User: I'm studying a nanobody against a bacterial MIP18 family-like domain-containing protein, and I want to learn what makes one version better than another.
Target sequence: MTREEVYQAIEKVEHPEIAATLVELGMILDISVQGQTATVAMALPTLGIPEMVQVALSDSLRQPIENLGLKMEVEFFEMTDQAKNNFFQMAQARWKGSI
Starting nanobody sequence: QVQLVESGGGSVQAGGSLRLSCVASGDTSNIDFMGWFRQAPGKEREGVAALNLGDGSIYYADSVKGRFTVSLDNAKNTVYLQMNSLKPEDTALYYCAARVLLSSSGGRIRYRIYWGQGTQVTVSA

Predicted structure:
Amino acid sequence: MTREEVYQAIEKVEHPEIAATLVELGMILDISVQGQTATVAMALPTLGIPEMVQVALSDSLRQPIENLGLKMEVEFFEMTDQAKNNFFQMAQARWKGSI
Amino acid sequence: QVQLVESGGGSVQAGGSLRLSCVASGDTSNIDFMGWFRQAPGKEREGVAALNLGDGSIYYADSVKGRFTVSLDNAKNTVYLQMNSLKPEDTALYYCAARVLLSSSGGRIRYRIYWGQGTQVTVSA
Repeated sequence: MTREEVYQAIEKVEHPEIAATLVELGMILDISVQGQTATVAMALPTLGIPEMVQVALSDSLRQPIENLGLKMEVEFFEMTDQAKNNFFQMAQARWKGSI
Repeated sequence: QVQLVESGGGSVQAGGSLRLSCVASGDTSNIDFMGWFRQAPGKEREGVAALNLGDGSIYYADSVKGRFTVSLDNAKNTVYLQMNSLKPEDTALYYCAARVLLSSSGGRIRYRIYWGQGTQVTVSA
């Protein structure tokens, strides 16, 4: 499995609470594949988000990656200020939930 | 590697109770979070209840607060989900997740997420 095959498998995955893909939100920084493990580097607006949210975000990528026969790892990084501004503008405009 | 095995699912009438178990085995020393997710037919997966193993904080989805209780037996590497006052809308495949900390250094945290195969819970009216 190649990086490009993994990217194609996850590129349409949407955020659970925002009507935008994780790619559109700037949340996918990099993908690496070594052996049977895919590592996705994810950017978050803060590293202090609740663990349940971190696991839910990872789970949204898990099924498409495991369907390729790979185990998934995730790395979290804090967004740059520019990326945060873009993220929050999109999140506000496209929020799926009532709050 | 961590392996998670769920048990305790089954069929029950509305108002009944079930207790789910998730046993973690393998390289479990760096698990820092365990929790329960569920997926009902035609719905997206949702988080149900979870524990931070470091500070003991607990999460519940609003739909299960007051009815479900998550707990941990550290000696057995087992997390439990006590489900009381079950409703037909609680019908789902329930599976547990464990988050393993691989490394942490300023501004970067690496995790691996492990998942069980799931146990079916069916609640009839």
Where does the nanobody sit?

Model: On a surface built from a target helix (Glu51 to Gln63), a neighboring strand (Glu73 to Glu78) and the loop residue Leu47. Oily residues such as Met52, Val55 and Phe76 lie among acids: Glu51, Asp59, Glu73, Glu75 and Glu78. Arg62 is a basic exception. The binder's Phe33 (CDR1), Phe37 and Trp115 (both framework) cover the helix. Its CDR3 runs along the strand, where Arg108, Arg110 and Arg112 pair with Glu75 and Glu73, and the backbones of Ile109 and Tyr111 hydrogen-bond to those of Phe76 and Val74. Numbering simply counts along each chain. All the structures are computed, and every verdict on binding is a prediction drawn from how the modelled interface scores, not a measurement.

User: The first mutation is p.Tyr111Val, in CDR3. What does the tyrosine do, and what happens?

Model: Tyr111 packs against the target's Phe76 and pairs backbone to backbone with Val74. The change brings a plain predicted gain, so this design becomes the current lead. Val111 keeps both contacts, while Arg99 elsewhere in CDR3 loses its packing on Glu51. The contacts don't account for the gain; a smaller nonpolar side chain may simply fit better against Phe76.

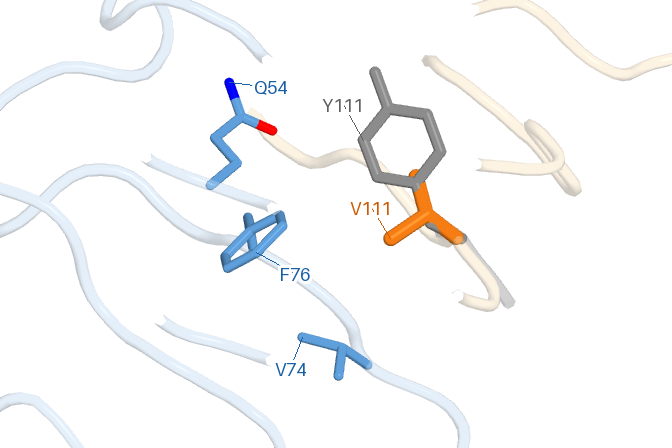
p.Tyr111Val near target residues Gln54, Val74 and Phe76, with the old side chain in gray, the new one in orange and the target in blue. In every panel, a dashed line is a polar contact in that particular model; a bond that most other predictions lack is treated as absent in the text.

User: What about p.Val111Arg, at the same position?

Model: Val111 now holds the Phe76 packing and the backbone bond to Val74. Predicted affinity falls by a large margin, and the current lead stays. The model can't place Arg111 reliably, so neither contact can be counted on. Presumably a long, charged side chain is a poor replacement for a compact nonpolar one beside Phe76.

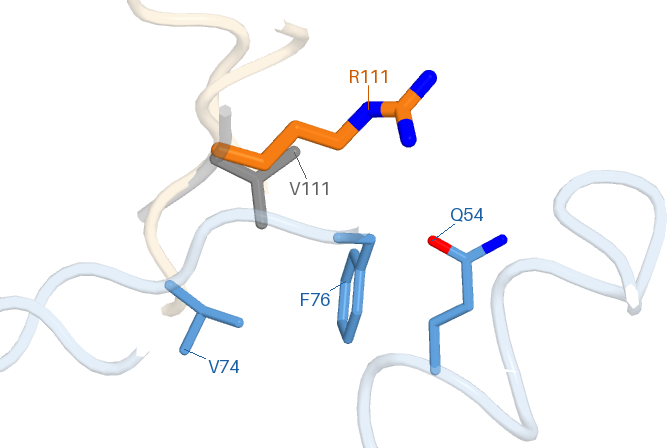
p.Val111Arg laid onto the earlier design's pose, with target residues Gln54, Val74 and Phe76.

User: Next is p.Ile109Ser, two residues earlier in CDR3.

Model: Ile109 pairs with Phe76 through its backbone. The serine is expected to hurt binding, so the lead is unchanged. The whole pose shifts: Ser109 rests on the target's Leu47 and the Phe76 bond disappears. Arg99 gains a salt bridge with Glu51, but Arg110 loses its contacts with Glu73 and Glu75. A small polar side chain probably anchors this oily spot less well.

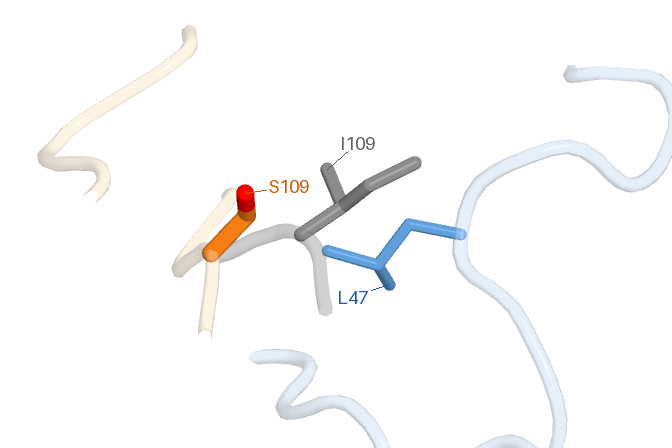
p.Ile109Ser with the old binder laid onto the new pose, beside target residue Leu47.

User: And p.Gly107Ser, also in CDR3?

Model: Gly107 sits at the edge of the interface, with only marginal contact to Leu47 and the strand's end. The predictions see essentially no change, and the mutation isn't carried forward. Ser107 forms a backbone hydrogen bond with Glu78, yet that extra bond brings no visible benefit, and the contacts don't say why.

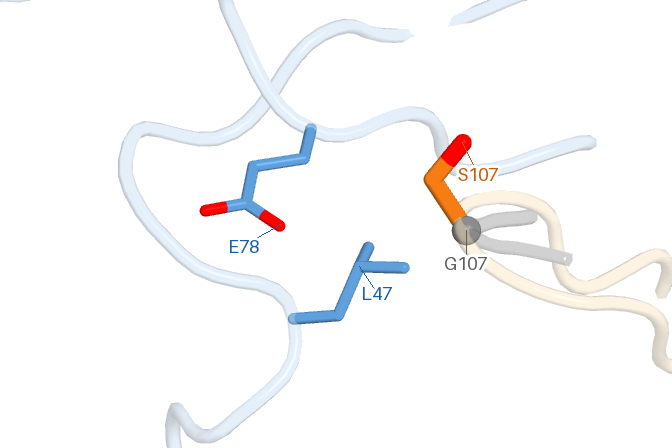
p.Gly107Ser beside target residues Leu47 and Glu78.

User: How does p.Arg108Lys compare?

Model: Arg108 makes a salt bridge with the target's Glu75 and packs on Phe77. Predicted binding holds level, and the current lead stays as it is. Lys108 reproduces both contacts, which suggests that a long, positively charged side chain is what counts here, whichever of the two supplies it.

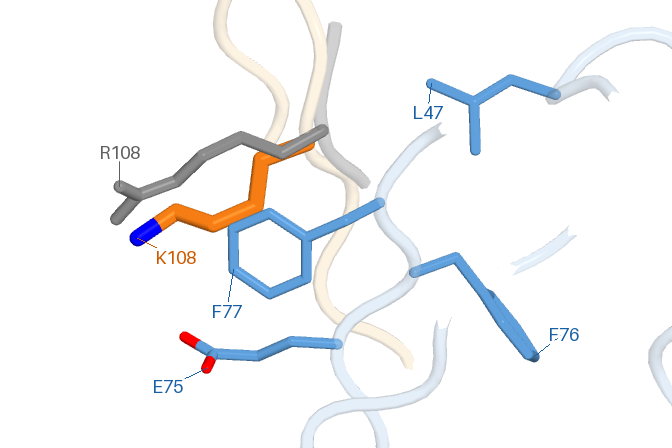
p.Arg108Lys with target residues Leu47, Glu75, Phe76 and Phe77.

User: Now a pair: p.Arg99Lys/p.Val111Tyr. What are the old residues doing?

Model: Arg99 hydrogen-bonds to the target's Gln54, and Val111 has its Phe76 packing and Val74 backbone bond. Together the mutations give a predicted loss, so neither is kept. Lys99 holds on to Gln54 and adds a salt bridge with Glu51, but Tyr111 keeps only the Phe76 packing, and Arg110 loses its salt bridge with Glu73. The lost contacts may outweigh the new one, though the pair can't show which mutation is responsible.

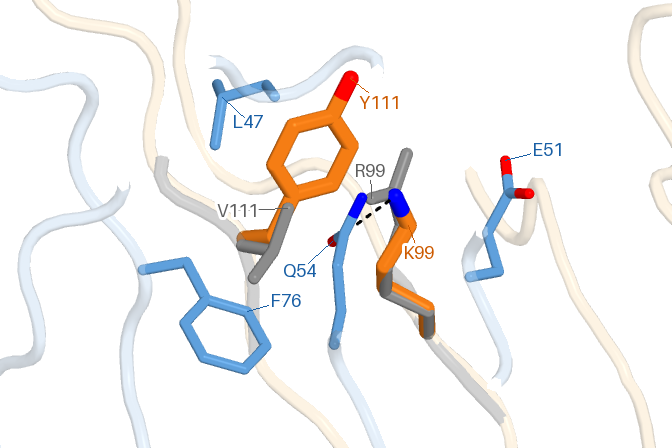
p.Arg99Lys/p.Val111Tyr with the old binder laid onto the new pose, near target residues Leu47, Glu51, Gln54 and Phe76.

User: Another pair, then: p.Ile58Thr in CDR2 with p.Ile109Leu in CDR3.

Model: Ile58 has no steady contact with the target, while Ile109 has its backbone bond to Phe76. Predicted affinity rises clearly, and the double mutant is the new current lead. Thr58 still touches nothing steadily. Leu109 keeps the backbone bond and also packs on Phe76. That added nonpolar contact is a plausible source of the gain, but the pair alone can't prove it.

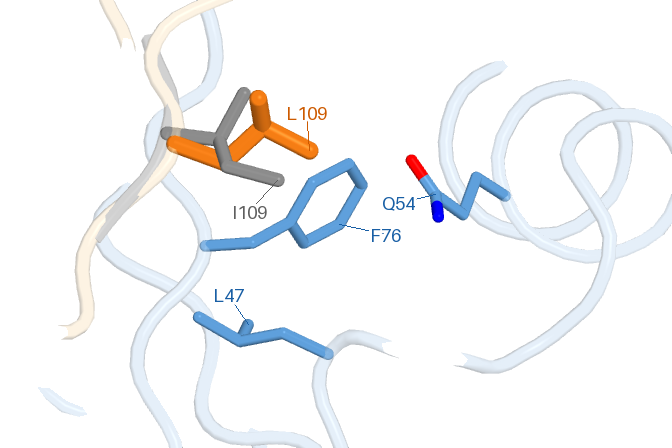
p.Ile109Leu with target residues Leu47, Gln54 and Phe76.

User: What does p.Ile113Glu do, near the end of CDR3?

Model: Ile113 packs on the target's Val55. Replacing it is expected to help a great deal, and this design takes over as the current lead. Glu113 hydrogen-bonds to Ser58 and forms a salt bridge with Arg62. Arg99 regains its packing on Glu51, although Val111 loses its backbone bond to Val74 and Arg45 its packing on Asp59. The likely reason is charge: an acid now faces the site's basic residue.

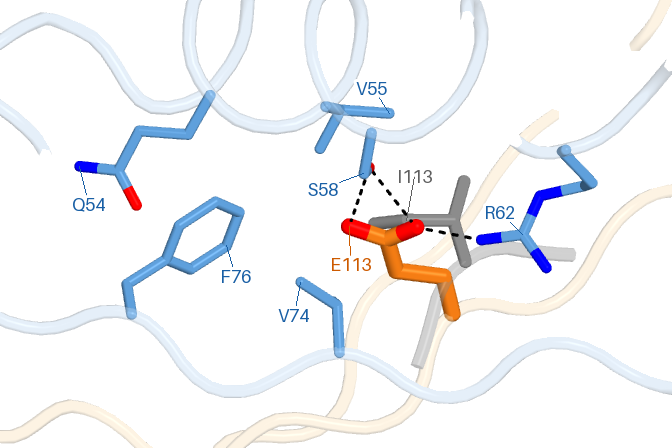
p.Ile113Glu among target residues Gln54, Val55, Ser58, Arg62, Val74 and Phe76.

User: And p.Arg112Val, right next to it?

Model: Arg112 packs on the target's Glu73 and forms a salt bridge with it. Removing it brings a predicted loss, so the lead stands. Val112 still packs on Glu73 but can't pair with its charge, which probably explains much of the drop. Ala50, in CDR2, also loses its contact with Met52.

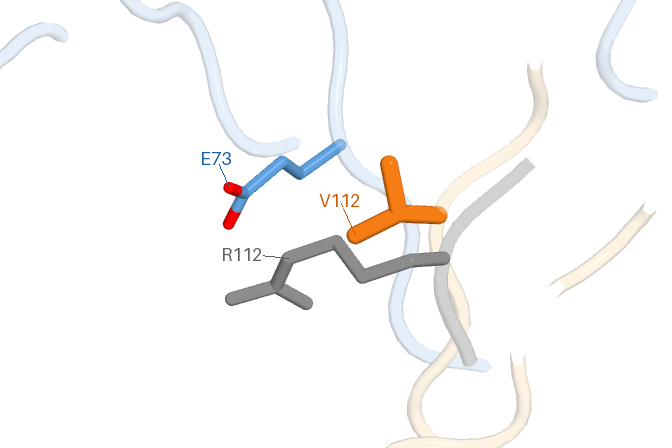
p.Arg112Val beside target residue Glu73.

User: Consider p.Arg99His/p.Leu109Met.

Model: Arg99 packs on Glu51 and hydrogen-bonds to Gln54. Leu109 packs on Leu47 and Phe76 and pairs with Phe76 through its backbone. The two mutations produce a large predicted loss and are dropped. His99 packs on Gln54 and Val55 instead, Met109 keeps only Leu47, and Phe37 no longer reaches Ala56. Losing contacts at both positions fits the result, but the shares can't be separated.

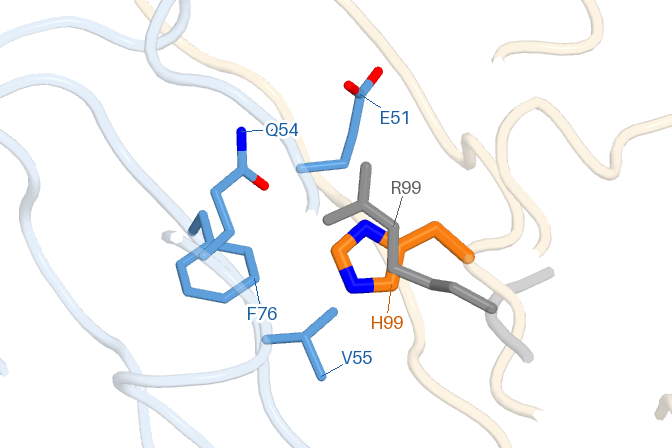
p.Arg99His near target residues Glu51, Gln54, Val55 and Phe76.

User: What if position 109 becomes aromatic, with p.Leu109Phe?

Model: Leu109 offers the same Leu47 and Phe76 packing, plus its backbone bond. Predicted affinity drops sharply, and the current lead remains. Phe109 keeps every one of those contacts; the only listed loss is Ala50's packing on Met52. The contacts therefore don't explain the size of the fall, though the bulkier ring may fit poorly.

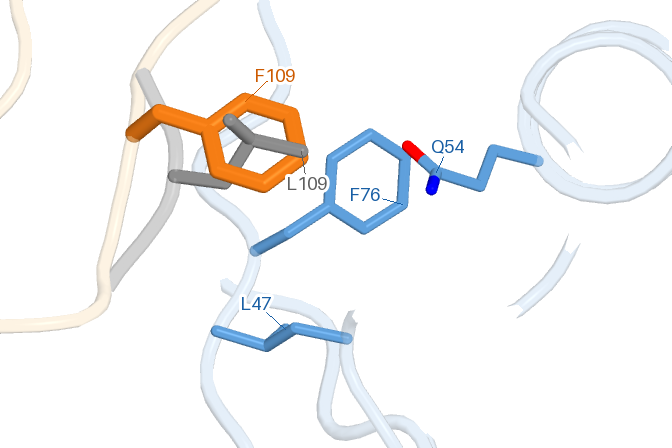
p.Leu109Phe with target residues Leu47, Gln54 and Phe76.

User: Next, p.Tyr59Pro in CDR2 together with p.Arg108Leu in CDR3.

Model: Tyr59 packs on the target's Met52, and Arg108 has its salt bridge with Glu75 and packing on Glu75 and Phe77. The pair is expected to hurt binding badly, so the lead is untouched. Pro59 still packs on Met52, while Leu108 keeps Phe77 but loses Glu75. The missing charge pair is a reasonable suspect, with proline's share unknown.

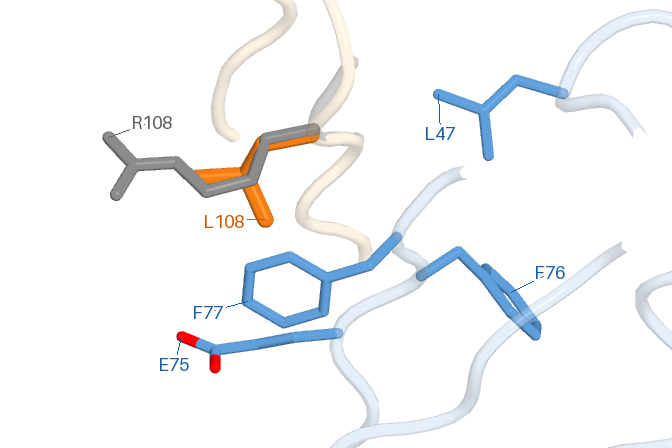
p.Arg108Leu with target residues Leu47, Glu75, Phe76 and Phe77.

User: The same leucine comes with a different partner in p.Asn52Asp/p.Arg108Leu. What then?

Model: Asn52, in CDR2, hydrogen-bonds to the target's Glu51 and packs on it; Arg108 does as before. The outcome is a predicted loss, and neither mutation is adopted. Asp52 stays against Glu51 without the hydrogen bond, now as one negative charge beside another, and Leu108 again gives up Glu75. Both changes look unfavorable for charge, but they aren't tested apart.

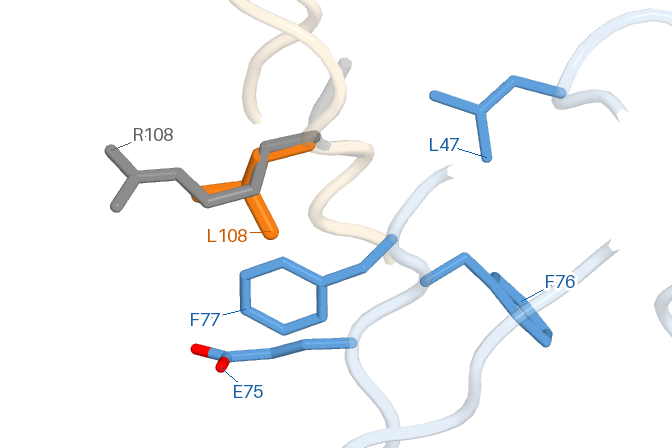
p.Arg108Leu, from the pair with p.Asn52Asp, near target residues Leu47, Glu75, Phe76 and Phe77.

User: How about p.Phe33Tyr in CDR1 with p.Gly107Tyr in CDR3?

Model: Phe33 packs on the target's Glu51, Met52 and Val55, and Gly107 now has a backbone bond to Glu78. Predicted affinity falls steeply, leaving the lead in place. Yet Tyr33 and Tyr107 keep all of those contacts, and Val111 even regains its backbone bond to Val74. Nothing in the contacts explains the loss, and the pair doesn't show which tyrosine matters.

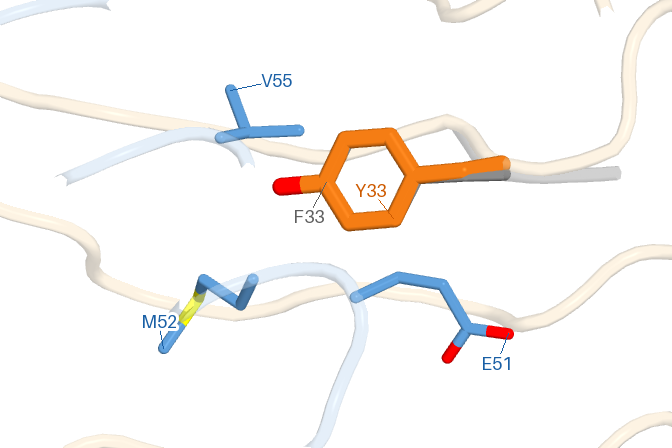
p.Phe33Tyr against target residues Glu51, Met52 and Val55.

User: And p.Gly107Glu/p.Glu113Gln?

Model: Gly107 has that backbone bond to Glu78, and Glu113 holds Ser58 and the salt bridge with Arg62. A large predicted loss follows, so the lead keeps both original residues. Glu107 retains the backbone bond. Gln113 keeps Ser58 and packs on Val55, but without a charge it can't form the salt bridge. That may be a major part of the loss, though Glu107 also adds a negative charge near an acidic strand.

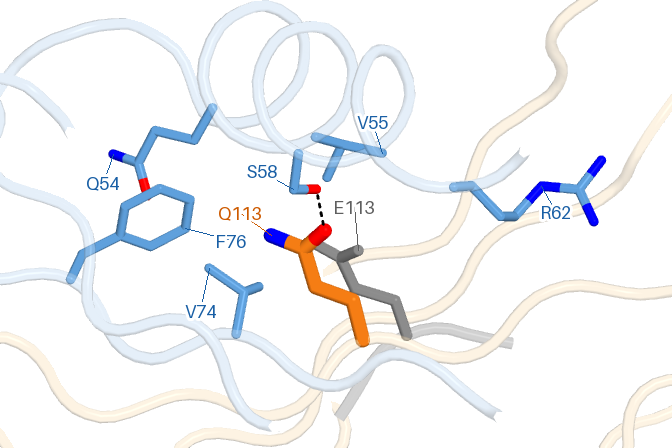
p.Glu113Gln among target residues Gln54, Val55, Ser58, Arg62, Val74 and Phe76.

User: Does p.Tyr59Phe matter, on its own?

Model: Tyr59 packs on Met52. The swap leaves predicted binding about where it was, and it isn't carried forward. Phe59 packs on Met52 just as the tyrosine does, although Ala50 loses its own contact there. The hydroxyl group seems dispensable, with the aromatic ring doing the work.

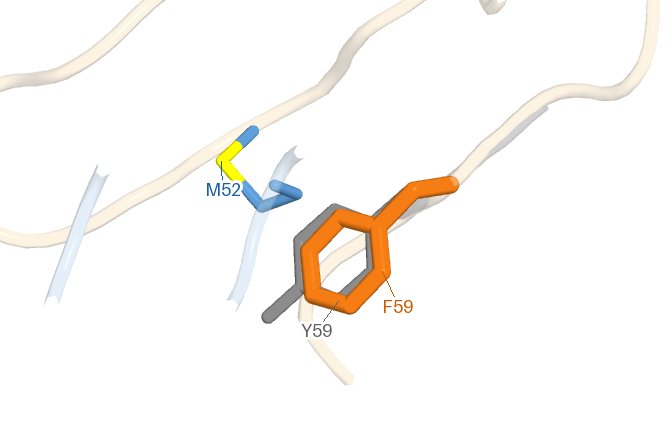
p.Tyr59Phe beside target residue Met52.

User: What does p.Leu109Ile do to the current lead?

Model: Leu109 packs on Leu47 and Phe76 and has its backbone bond to Phe76. Going to isoleucine is a predicted loss, so leucine stays. Ile109 keeps Phe76 by both routes but no longer packs on Leu47, and Arg112 loses its packing on Glu73. The two side chains are equally oily, so shape is the likely difference.

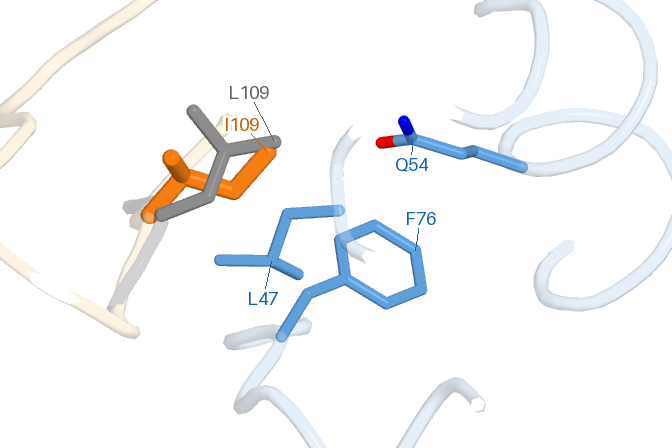
p.Leu109Ile with target residues Leu47, Gln54 and Phe76.

User: And p.Ala50Pro/p.Leu109Pro?

Model: Ala50 packs on Met52, and Leu109 makes its usual contacts with Leu47 and Phe76. The double proline is expected to hurt severely, and the current lead holds. Neither proline is placed reliably in the model. Proline lacks the backbone hydrogen that many such bonds use and is rigid, so it probably suits this paired stretch of CDR3 poorly, but the effect of each can't be told apart.

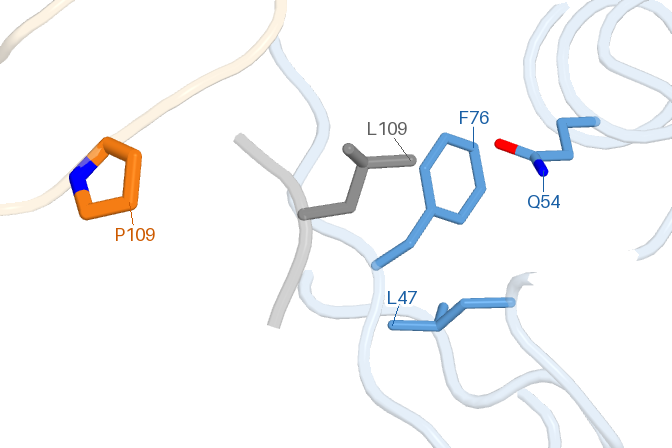
p.Leu109Pro laid onto the earlier design's pose, with target residues Leu47, Gln54 and Phe76.

User: So which design stands as the best, and how does it differ from the start?

Model: The one that arrived with p.Ile113Glu. It carries p.Ile58Thr/p.Ile109Leu/p.Tyr111Val/p.Ile113Glu, and its predicted affinity is far above the starting nanobody's.
Best design sequence: QVQLVESGGGSVQAGGSLRLSCVASGDTSNIDFMGWFRQAPGKEREGVAALNLGDGSTYYADSVKGRFTVSLDNAKNTVYLQMNSLKPEDTALYYCAARVLLSSSGGRLRVREYWGQGTQVTVSA

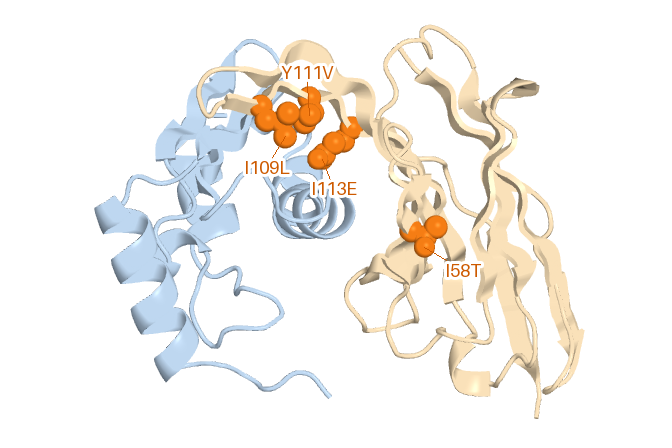
The whole modelled complex, with the target in pale blue, the binder in pale orange and the side chains changed from the start as orange spheres.

User: What does this target want from a binder, then?

Model: The predictions favor matching its charges and filling its oily patches with side chains of the right size. At position 113 they favor an acid facing Arg62; glutamine fares badly there, though only alongside p.Gly107Glu. Position 112 wants arginine for Glu73. Position 108 accepts arginine or lysine opposite Glu75, while leucine appears only in losing pairs.

Position 109 is the most demanding. Leucine, against Leu47 and Phe76, is preferred over isoleucine and phenylalanine in direct swaps; serine does worse than isoleucine, and methionine and proline fail in pairs. Position 111 favors compact valine over arginine, and over tyrosine in the starting design.

On the helix side, an aromatic residue at 59 is enough for Met52. Keeping Phe33, Ala50, Asn52 and Arg99 is the safer choice, but their replacements were tried only in pairs, so that advice is tentative. Gly107 tolerates serine, while tyrosine and glutamate there appear only in pairs that lose heavily. What to avoid is an unpaired or like charge beside the target's acids, a bulky or polar side chain at 109, and a long charged one at 111.